Designing a minibinder against the PriCT-2 domain-containing protein of Alistipes ihumii

The target is a PriCT-2 domain-containing protein from Alistipes ihumii.

Target sequence: MMYTDEISNEIRDASFLPKKKITEHKTMNPEYCFSLVETLVDELRKRKANIAENRSDRYAIGCSLASELKERGRAFFHTVSSLSAKYDARKCNRQYDRCLIHCDRYTLDTFFRYCKEAWLRW

Starting binder sequence: NSEEEEEEELFERILARFFSGEPVDERELFLLALNYFAENAKSIDELKEFFKGYSKEQREKLTKLFKKFADKVSIRDAVLAHLILLALKEV

Computed backbone of the complex, before any changes:
């Protein structure tokens, strides 16, 4: 294996930038992502942080959860949606059913972004 | 598993150097710390329990480290980094 630190000192244009050893983060693991969502949803519930008040945010969050968690995300979507006074369990189920069908352009990144923004206000 | 244990030992050694004021690769330490807390804490309350074991000075150093890198990573890592910052703030 080459001495990467010695190579990184050379000046090059962008196409030849030195490569460095990078430790990959385990949060890309699918089972860890499920555990992370579970932790985030529990914290939202404990703090009564309603990130899904308006319809467009709730739909984006639902699609985000459905995209990677499928049916496992349904309970999380109910918990997040239940923080609104407008919450109705039947409507929530129908909305999640629609999210399961129409989530092909989403990832969990959308849900994580909503959570990060909420935490910045705490 | 032995790979997780080896990563934790590396984290602990680099963290000890960081706390003692020795130079370390701060980005590497940040990523190791993120992995460590992700694997070993399942809630903000568990994170707080870990941080109660550190001195105020150690927690301040961790806060500065995490603030430096929290928004220079993917959103999945960033959301966890900000949860850790919240726990550090609320200890």
């Amino acid at each position: 294996m080459m001495y990467t630190d010695e190579i990184s000192n050379e000046i090059r244009d962008a196409s030849f930038l030195p490569k460095k050893k990078i430790t990959e983060h385990k949060t890309m693991n699918p089972e860890y992502c499920f555990s992370l969502v579970e932790t985030l949803v529990d914290e939202l519930r404990k703090r009564k942080a309603n990130i899904a008040e308006n319809r467009s945010d709730r739909y984006a969050i639902g699609c985000s959860l459905a995209s990677e968690l499928k049916e496992r995300g349904r309970a999380f979507f109910h918990t997040v949606s239940s923080l609104s006074a407008k919450y109705d369990a039947r409507k929530c189920n129908r909305q999640y059913d629609r999210c399961l069908i129409h989530c092909d352009r989403y990832t969990l990144d959308t849900f994580f972004r909503y959570c990060k923004e909420a935490w910045l206000r705490w | 598993n032995s790979e997780e244990e080896e990563e934790e030992e590396l984290f602990e050694r680099i963290l000890a150097r960081f706390f003692s004021g020795e130079p370390v690769d701060e980005r590497e330490l940040f990523l190791l710390a993120l992995n460590y807390f992700a694997e070993n804490a399942k809630s903000i309350d568990e994170l707080k329990e870990f941080f109660k074991g550190y001195s105020k000075e150690q927690r301040e150093k961790l806060t500065k480290l995490f603030k430096k890198f929290a928004d220079k990573v993917s959103i999945r890592d960033a959301v966890l980094a900000h949860l850790i910052l919240l726990a550090l703030k609320e200890v």

All structures are computed, and each effect comes from comparing predicted interfaces rather than from measurement.

The starting binder serves as the reference for the first variant, Ala38→Ser/Ser43→Gln/Asp71→Gly. Ala38 rests against the target's Tyr32, Ser43 grazes its Thr39, and Asp71 forms a salt bridge with its Lys116. The substitutions are expected to weaken the complex and are not kept. Ser38 makes a backbone hydrogen bond to target Tyr32, but the binder shifts and the salt bridge disappears, which may be the greater cost.

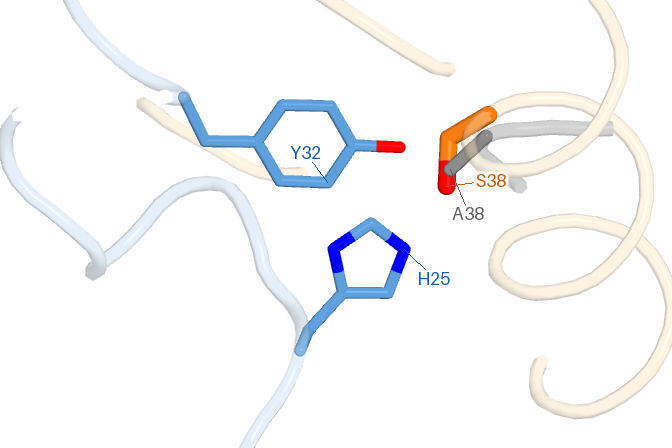
Ala38→Ser near target His25 and Tyr32, with the old side chain gray, the new one orange and target residues blue. Here and below, any dashes link polar atoms that lie close in one sampled model; the description keeps to bonds found in a majority of the models.

Arg27→Glu/Lys72→Tyr replaces two binder residues that have no steady contact with the target. After these substitutions, the binder is predicted to bind tighter, and it becomes the reference. Neither new side chain finds a steady partner, so the contacts do not explain the gain.

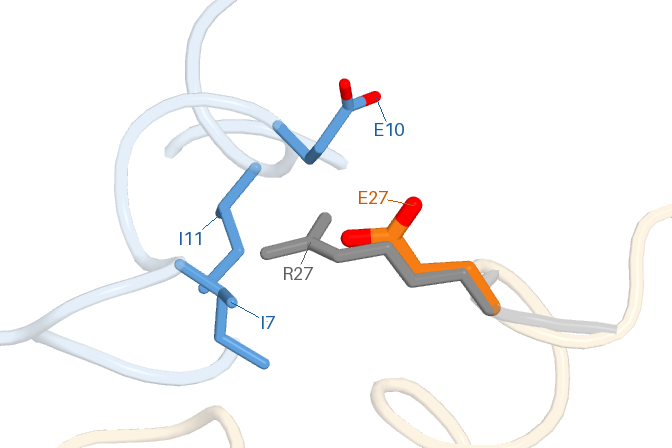
Arg27→Glu with target Ile7, Glu10 and Ile11.

In Leu32→Ile/Arg76→Asn/Val79→Leu, the outgoing Leu32 touches target Ile22. Arg76 forms salt bridges with target Glu68 and Asp109 and lies against Phe112, while Val79 sits among target Leu40, Phe112 and Lys116. The computed effect is strongly unfavorable for binding, and the reference stands. The variant cannot be placed reliably on the target, so its contacts are unknown. Crowding by the larger Leu79 is one possible cause.

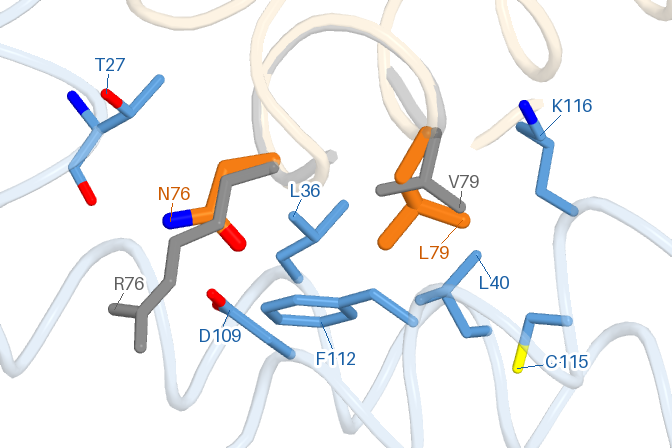
Arg76→Asn and Val79→Leu, overlaid on the earlier pose, with target Leu40, Asp109, Phe112 and Lys116.

Arg76→Glu/His82→Gln/Leu86→Gln alters the binder's fifth helix, where Arg76 pairs with target Glu68 and Asp109, His82 meets target Lys116, and Leu86 lies against target Arg47, Trp119 and Trp122. Binding-wise, the variant is predicted to be severely impaired, and it is dropped. In a shifted pose, Gln82 meets target Trp119 and Gln86 retains only target Trp122. Glu76 puts a negative charge beside target Asp109, so repulsion probably compounds the lost hydrophobic packing.

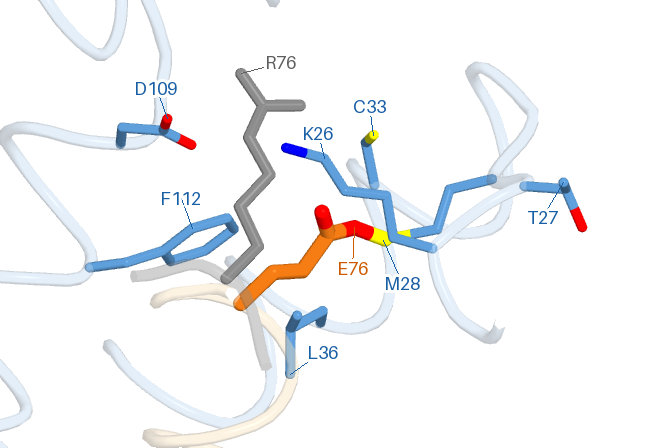
Arg76→Glu with target Met28, Leu36, Asp109 and Phe112.

Ala41→His/Ile44→Met/Arg76→Ala changes a loop alanine with no steady partner, an isoleucine against target Glu43, and the same salt-bridging arginine. Predicted binding goes up, and this variant becomes the reference. His41 reaches target Tyr32, Met44 stays on target Glu43, and Ala76 still touches target Phe112. The binder also moves, bringing its Leu83 onto target Leu40. The arginine's salt bridges are evidently dispensable here, and a small residue may let the helix seat better, though no single substitution can take the credit.

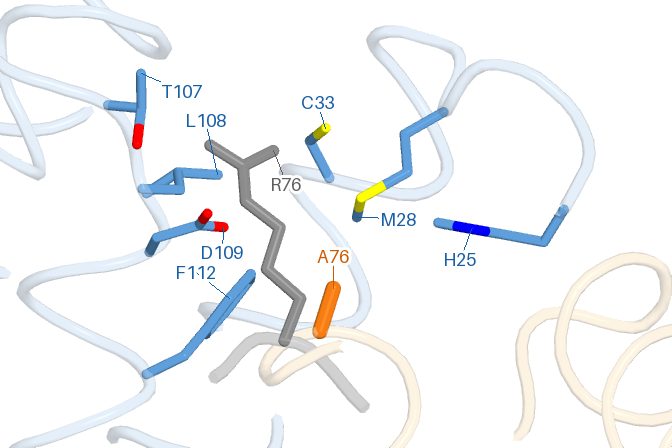
Arg76→Ala with target Met28, Asp109 and Phe112.

Ala38→Tyr/Leu83→Lys replaces the alanine on target Tyr32 and the leucine that contacts target Thr39, Leu40 and Trp119. With this pair installed, the design is expected to prove a far inferior binder, and it is discarded. No dependable model of the complex emerges. Burying a lysine in a largely nonpolar patch is probably costly, and the tyrosine may not fit.

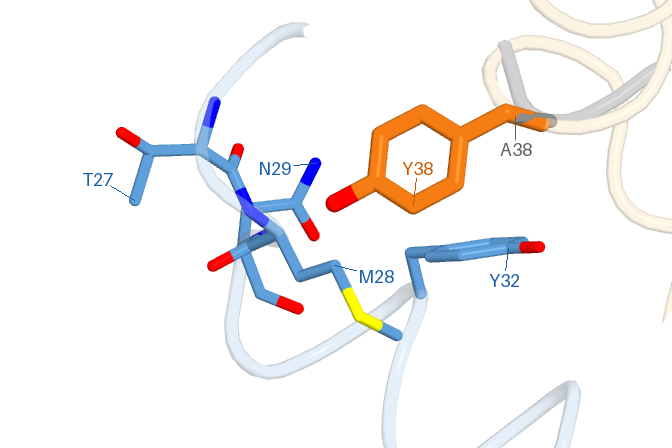
Ala38→Tyr, overlaid on the earlier pose, with target Thr27, Met28, Asn29 and Tyr32.

In Glu7→Asp/Ala38→Ser/Asp77→Tyr, the original Glu7 forms a salt bridge with the target's Lys26, Ala38 touches its Tyr32, and Asp77 its His25. The substitutions are expected to leave the complex about as strong, so the reference stays. Asp7 loses the bridge, Ser38 keeps its partner, and Tyr77 meets target Thr23 and Met28 as the binder shifts. Loss and gain may cancel, or neither may matter much.

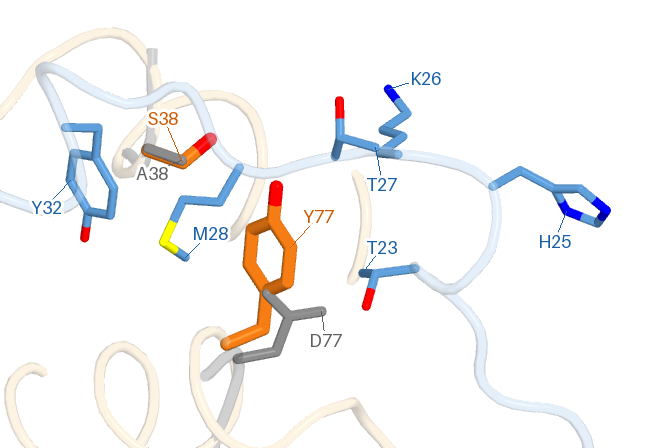
Asp77→Tyr and Ala38→Ser with target Thr23, His25, Met28 and Tyr32.

Ser74→Ile/Leu83→Val/Glu90→Asp changes a loop serine without steady contacts, the leucine on target Thr39, Leu40 and Trp119, and a glutamate paired with target Arg47. Afterward the binder is predicted to bind much more loosely, and the changes are rejected. Asp90 keeps the salt bridge and Ile74 reaches target Lys20 and Thr27, but Val83 holds only target Leu40. The shorter valine may underfill its site, a loss that new contacts in the altered pose apparently cannot repay.

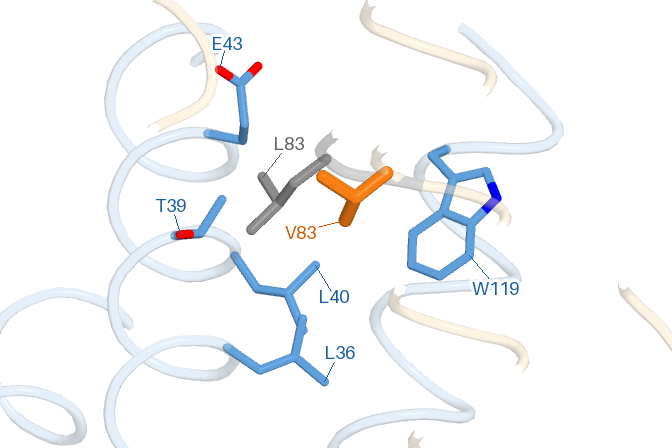
Leu83→Val with target Leu36, Thr39, Leu40 and Trp119.

In Ala16→Gly/Glu39→Arg/His82→Gln, Ala16 starts with no steady partner, Glu39 brushes target Lys26, and His82 rests on target Lys116. The computed effect is favorable for binding, making this the new reference. Gln82 lies against target Trp119 and hydrogen bonds to it, while the binder's Leu83 leaves that ring as the pose adjusts. Gly16 and Arg39 make no steady contact, so the hydrogen bond is a plausible, though unisolated, cause. The earlier variant containing Gln82 lacks this bond.

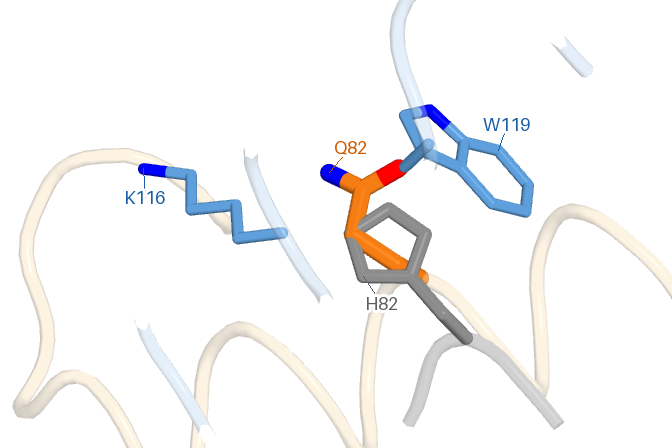
His82→Gln with target Lys116 and Trp119.

Asn35→Gly/Ala76→Met/Glu90→Val replaces an asparagine hydrogen bonded to the backbone of target Ile22, the alanine on target Phe112, and the glutamate paired with target Arg47. In terms of predicted binding, the variant is impaired, and it is set aside. Met76 adds contacts with target Met28 and Tyr32 in a shifted pose, but the hydrogen bond and salt bridge both vanish, which may outweigh the extra packing.

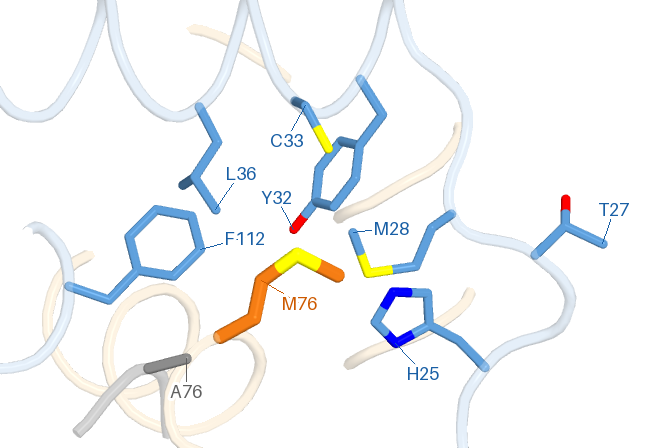
Ala76→Met with target Met28, Tyr32 and Phe112.

Met44→Trp/Val79→Ile alters the methionine on target Glu43 and the valine now nestled among target Leu36, Leu40 and Phe112. Predicted binding goes down sharply, and the reference holds. The variant has no reliable bound position. Both variants that enlarge binder residue 79 end this way, suggesting a tight pocket, although the bulky tryptophan could also be responsible.

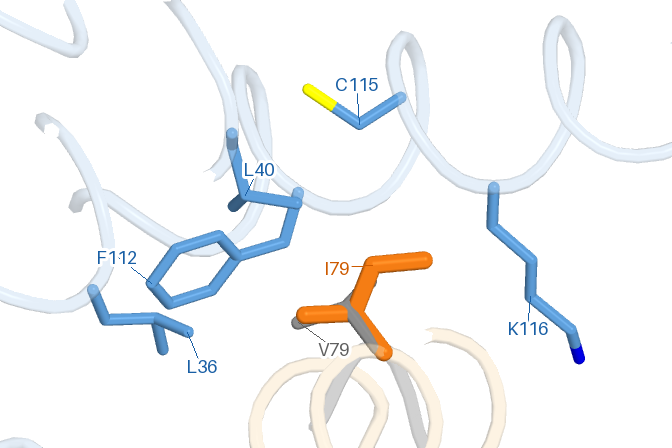
Val79→Ile, overlaid on the earlier pose, with target Leu36, Leu40 and Phe112.

Leu86→Gln/Glu90→Trp changes the leucine against target Arg47, Trp119 and Trp122 and the glutamate bridged to that arginine. With both installed, the design is expected to be an inferior binder and is not retained. Gln86 hydrogen bonds to target Arg47 and still touches Trp119 but leaves Trp122, while the binder's Trp90 finds no steady partner. A hydrogen bond seems a poor exchange for the salt bridge and nonpolar packing.

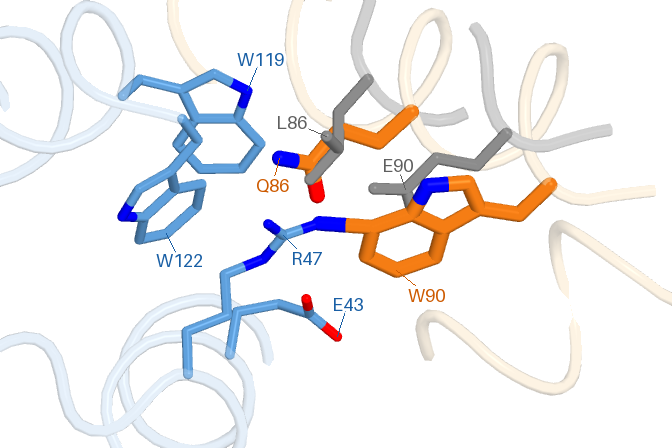
Leu86→Gln and Glu90→Trp with target Glu43, Arg47, Trp119 and Trp122.

In Leu31→Val/His41→Phe, the original leucine skims target Ile22 and Thr23. The histidine contacts target Tyr32, Ser35 and Leu36, with hydrogen bonds to the target's Ser35 backbone and Thr39. The pair is expected to leave the strength of the complex essentially unchanged, and the reference remains. Phe41 loses the histidine's contacts, but the binder moves so that Val31 settles on target Ile22 and Thr23 and its Lys42 backbone bonds to target Thr39. These gains may compensate.

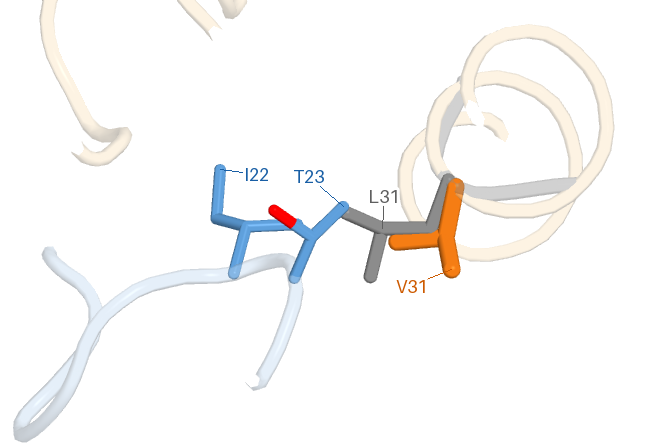
Leu31→Val with target Ile22 and Thr23.

Lys42→Arg/Leu85→Phe replaces a loop lysine that grazes target Thr39 and a leucine on target Trp119. After the exchange, the binder is predicted to bind much as before, and the variant is not adopted. The pose shifts, Arg42 remains marginal, and Phe85 has no steady contact, suggesting that binder position 85 contributes little.

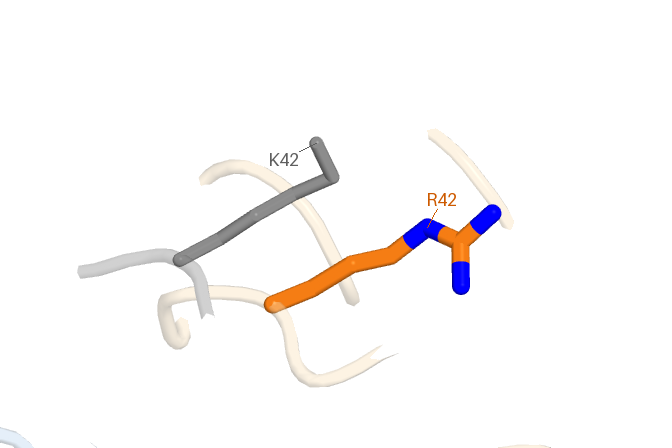
Lys42→Arg, with no target residue close enough to be drawn.

In Asp45→Glu/Leu80→Ile, the outgoing residues lightly touch target Lys46 and Tyr32, respectively. The modelled effect is unfavorable for binding, so neither change is kept. The binder repositions, with Ile80 against target Leu36. Glu45 forms a salt bridge with target Lys46 but also approaches target Asp42, whose like charge may offset the benefit.

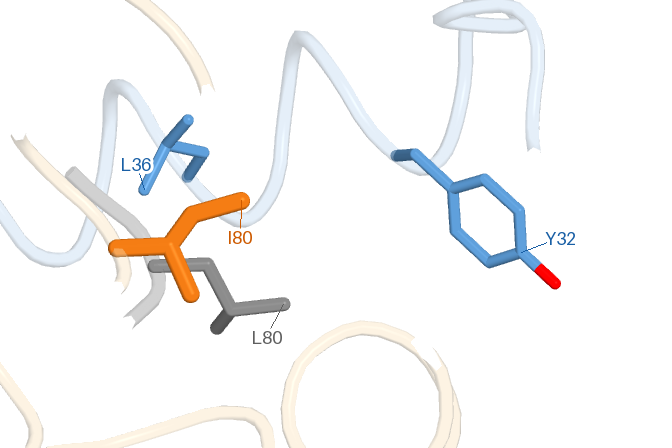
Leu80→Ile with target Tyr32 and Leu36.

Ile75→Trp/Ala76→Glu/Leu86→Tyr returns to the fifth helix. Ile75 lies across target Asp109, Phe112, Arg113 and Lys116, Ala76 on target Phe112, and Leu86 against target Arg47, Trp119 and Trp122. For binding, the variant is predicted to be greatly impaired, and it is dropped. Its placement is too uncertain to assign contacts. Two large rings may crowd the interface, and Glu76 may again repel target Asp109.

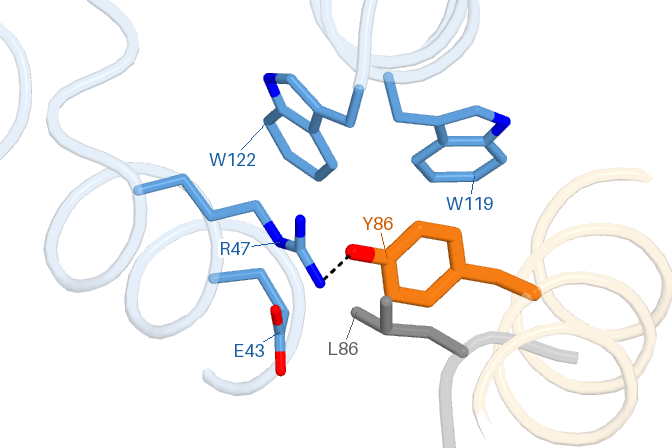
Leu86→Tyr with target Glu43, Arg47, Trp119 and Trp122.

Asp45→Thr/Leu83→Gln/Leu86→Gln changes the aspartate near target Lys46, the leucine on target Thr39 and Leu40, and the leucine on target Arg47, Trp119 and Trp122. Computed binding falls steeply, leaving the reference in place. No trustworthy bound arrangement is found. Two polar amides probably deprive the helix of much of its hydrophobic face.

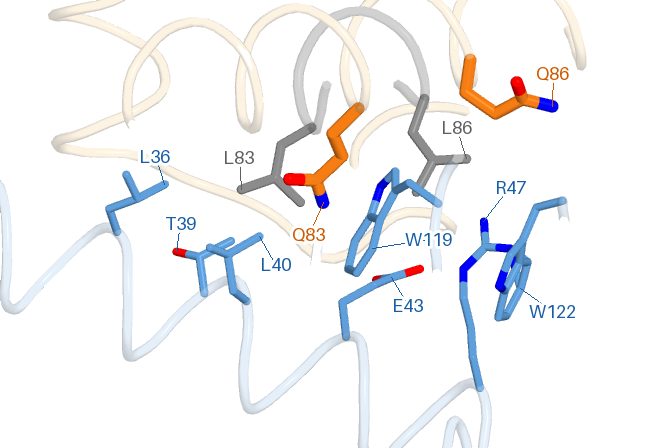
Leu83→Gln and Leu86→Gln with target Thr39, Leu40, Arg47, Trp119 and Trp122.

Glu27→Arg/Met44→Ile restores two starting residues, replacing a glutamate that now touches target Pro18 and the methionine on target Glu43. With these installed, the design is expected to make a poorer binder, and the reference is retained. Arg27 has no steady contact, while Ile44 still meets target Glu43 in a shifted pose. At least one of Glu27 and Met44 thus appears useful, but their effects cannot be separated.

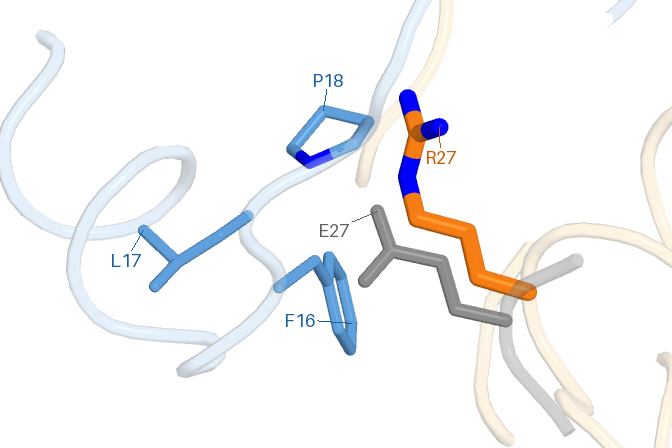
Glu27→Arg with target Phe16, Leu17 and Pro18.

Ile75→Leu/Leu85→Ile exchanges the isoleucine on target Asp109, Phe112, Arg113 and Lys116 and the leucine on target Trp119 for their isomers. The swap is expected to leave the complex about as stable and is not carried forward. As the binder shifts, Leu75 keeps every partner except target Lys116, and Ile85 loses contact. Position 75 seems to accept a similar aliphatic residue, and position 85 again looks peripheral.

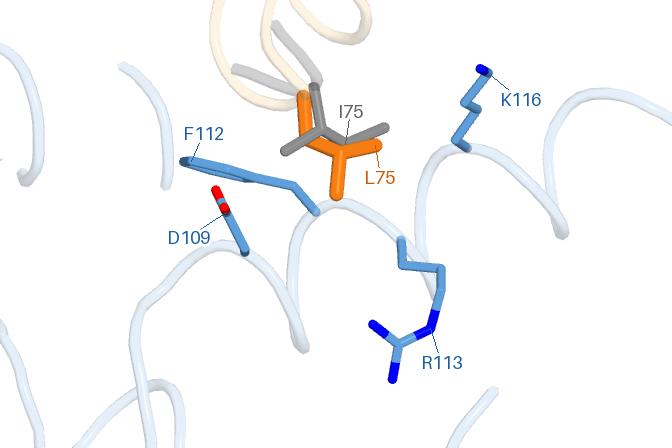
Ile75→Leu with target Asp109, Phe112, Arg113 and Lys116.

The best design overall carries Ala16→Gly/Arg27→Glu/Glu39→Arg/Ala41→His/Ile44→Met/Lys72→Tyr/Arg76→Ala/His82→Gln. Its interface is modelled with confidence, and it is predicted to bind far better than the starting binder.

Final binder sequence: NSEEEEEEELFERILGRFFSGEPVDEEELFLLALNYFARNHKSMDELKEFFKGYSKEQREKLTKLFKKFADYVSIADAVLAQLILLALKEV

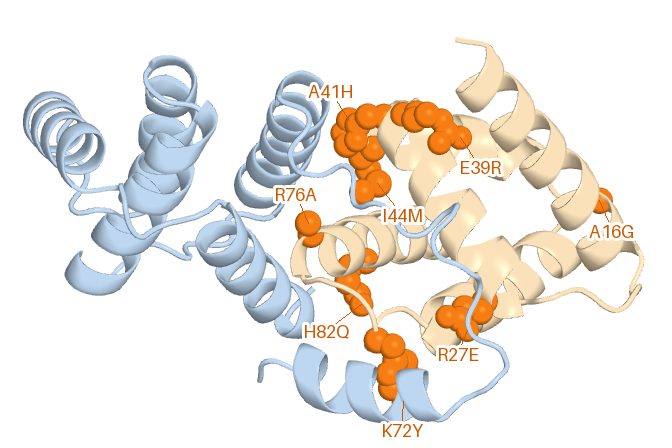
The final complex, with the target pale blue, the binder pale orange and side chains that differ from the start as orange spheres.

Against this target, the predictions favor a binder whose fifth helix presents a closely fitted aliphatic face, although each preference is inferred from grouped substitutions. That face has isoleucine or leucine at 75 and alanine at 76 against target Phe112, valine at 79 among target Leu36, Leu40 and Phe112, leucine at 83 on target Thr39 and Leu40, and leucine at 86 against target Arg47, Trp119 and Trp122.

Around this core, the predictions favor polar partners: Gln82 for target Trp119, Glu90 for target Arg47, Asp71 for target Lys116, and Asn35 for the backbone of target Ile22. They also support keeping the binder's Glu27 and Met44 together, whereas its His41 and Leu85 appear replaceable. They disfavor a negative charge at binder position 76, enlargement at 79, a shorter or polar residue at 83, and glutamine at 86, and they suggest caution with large aromatic rings at 38, 44, 75 and 86.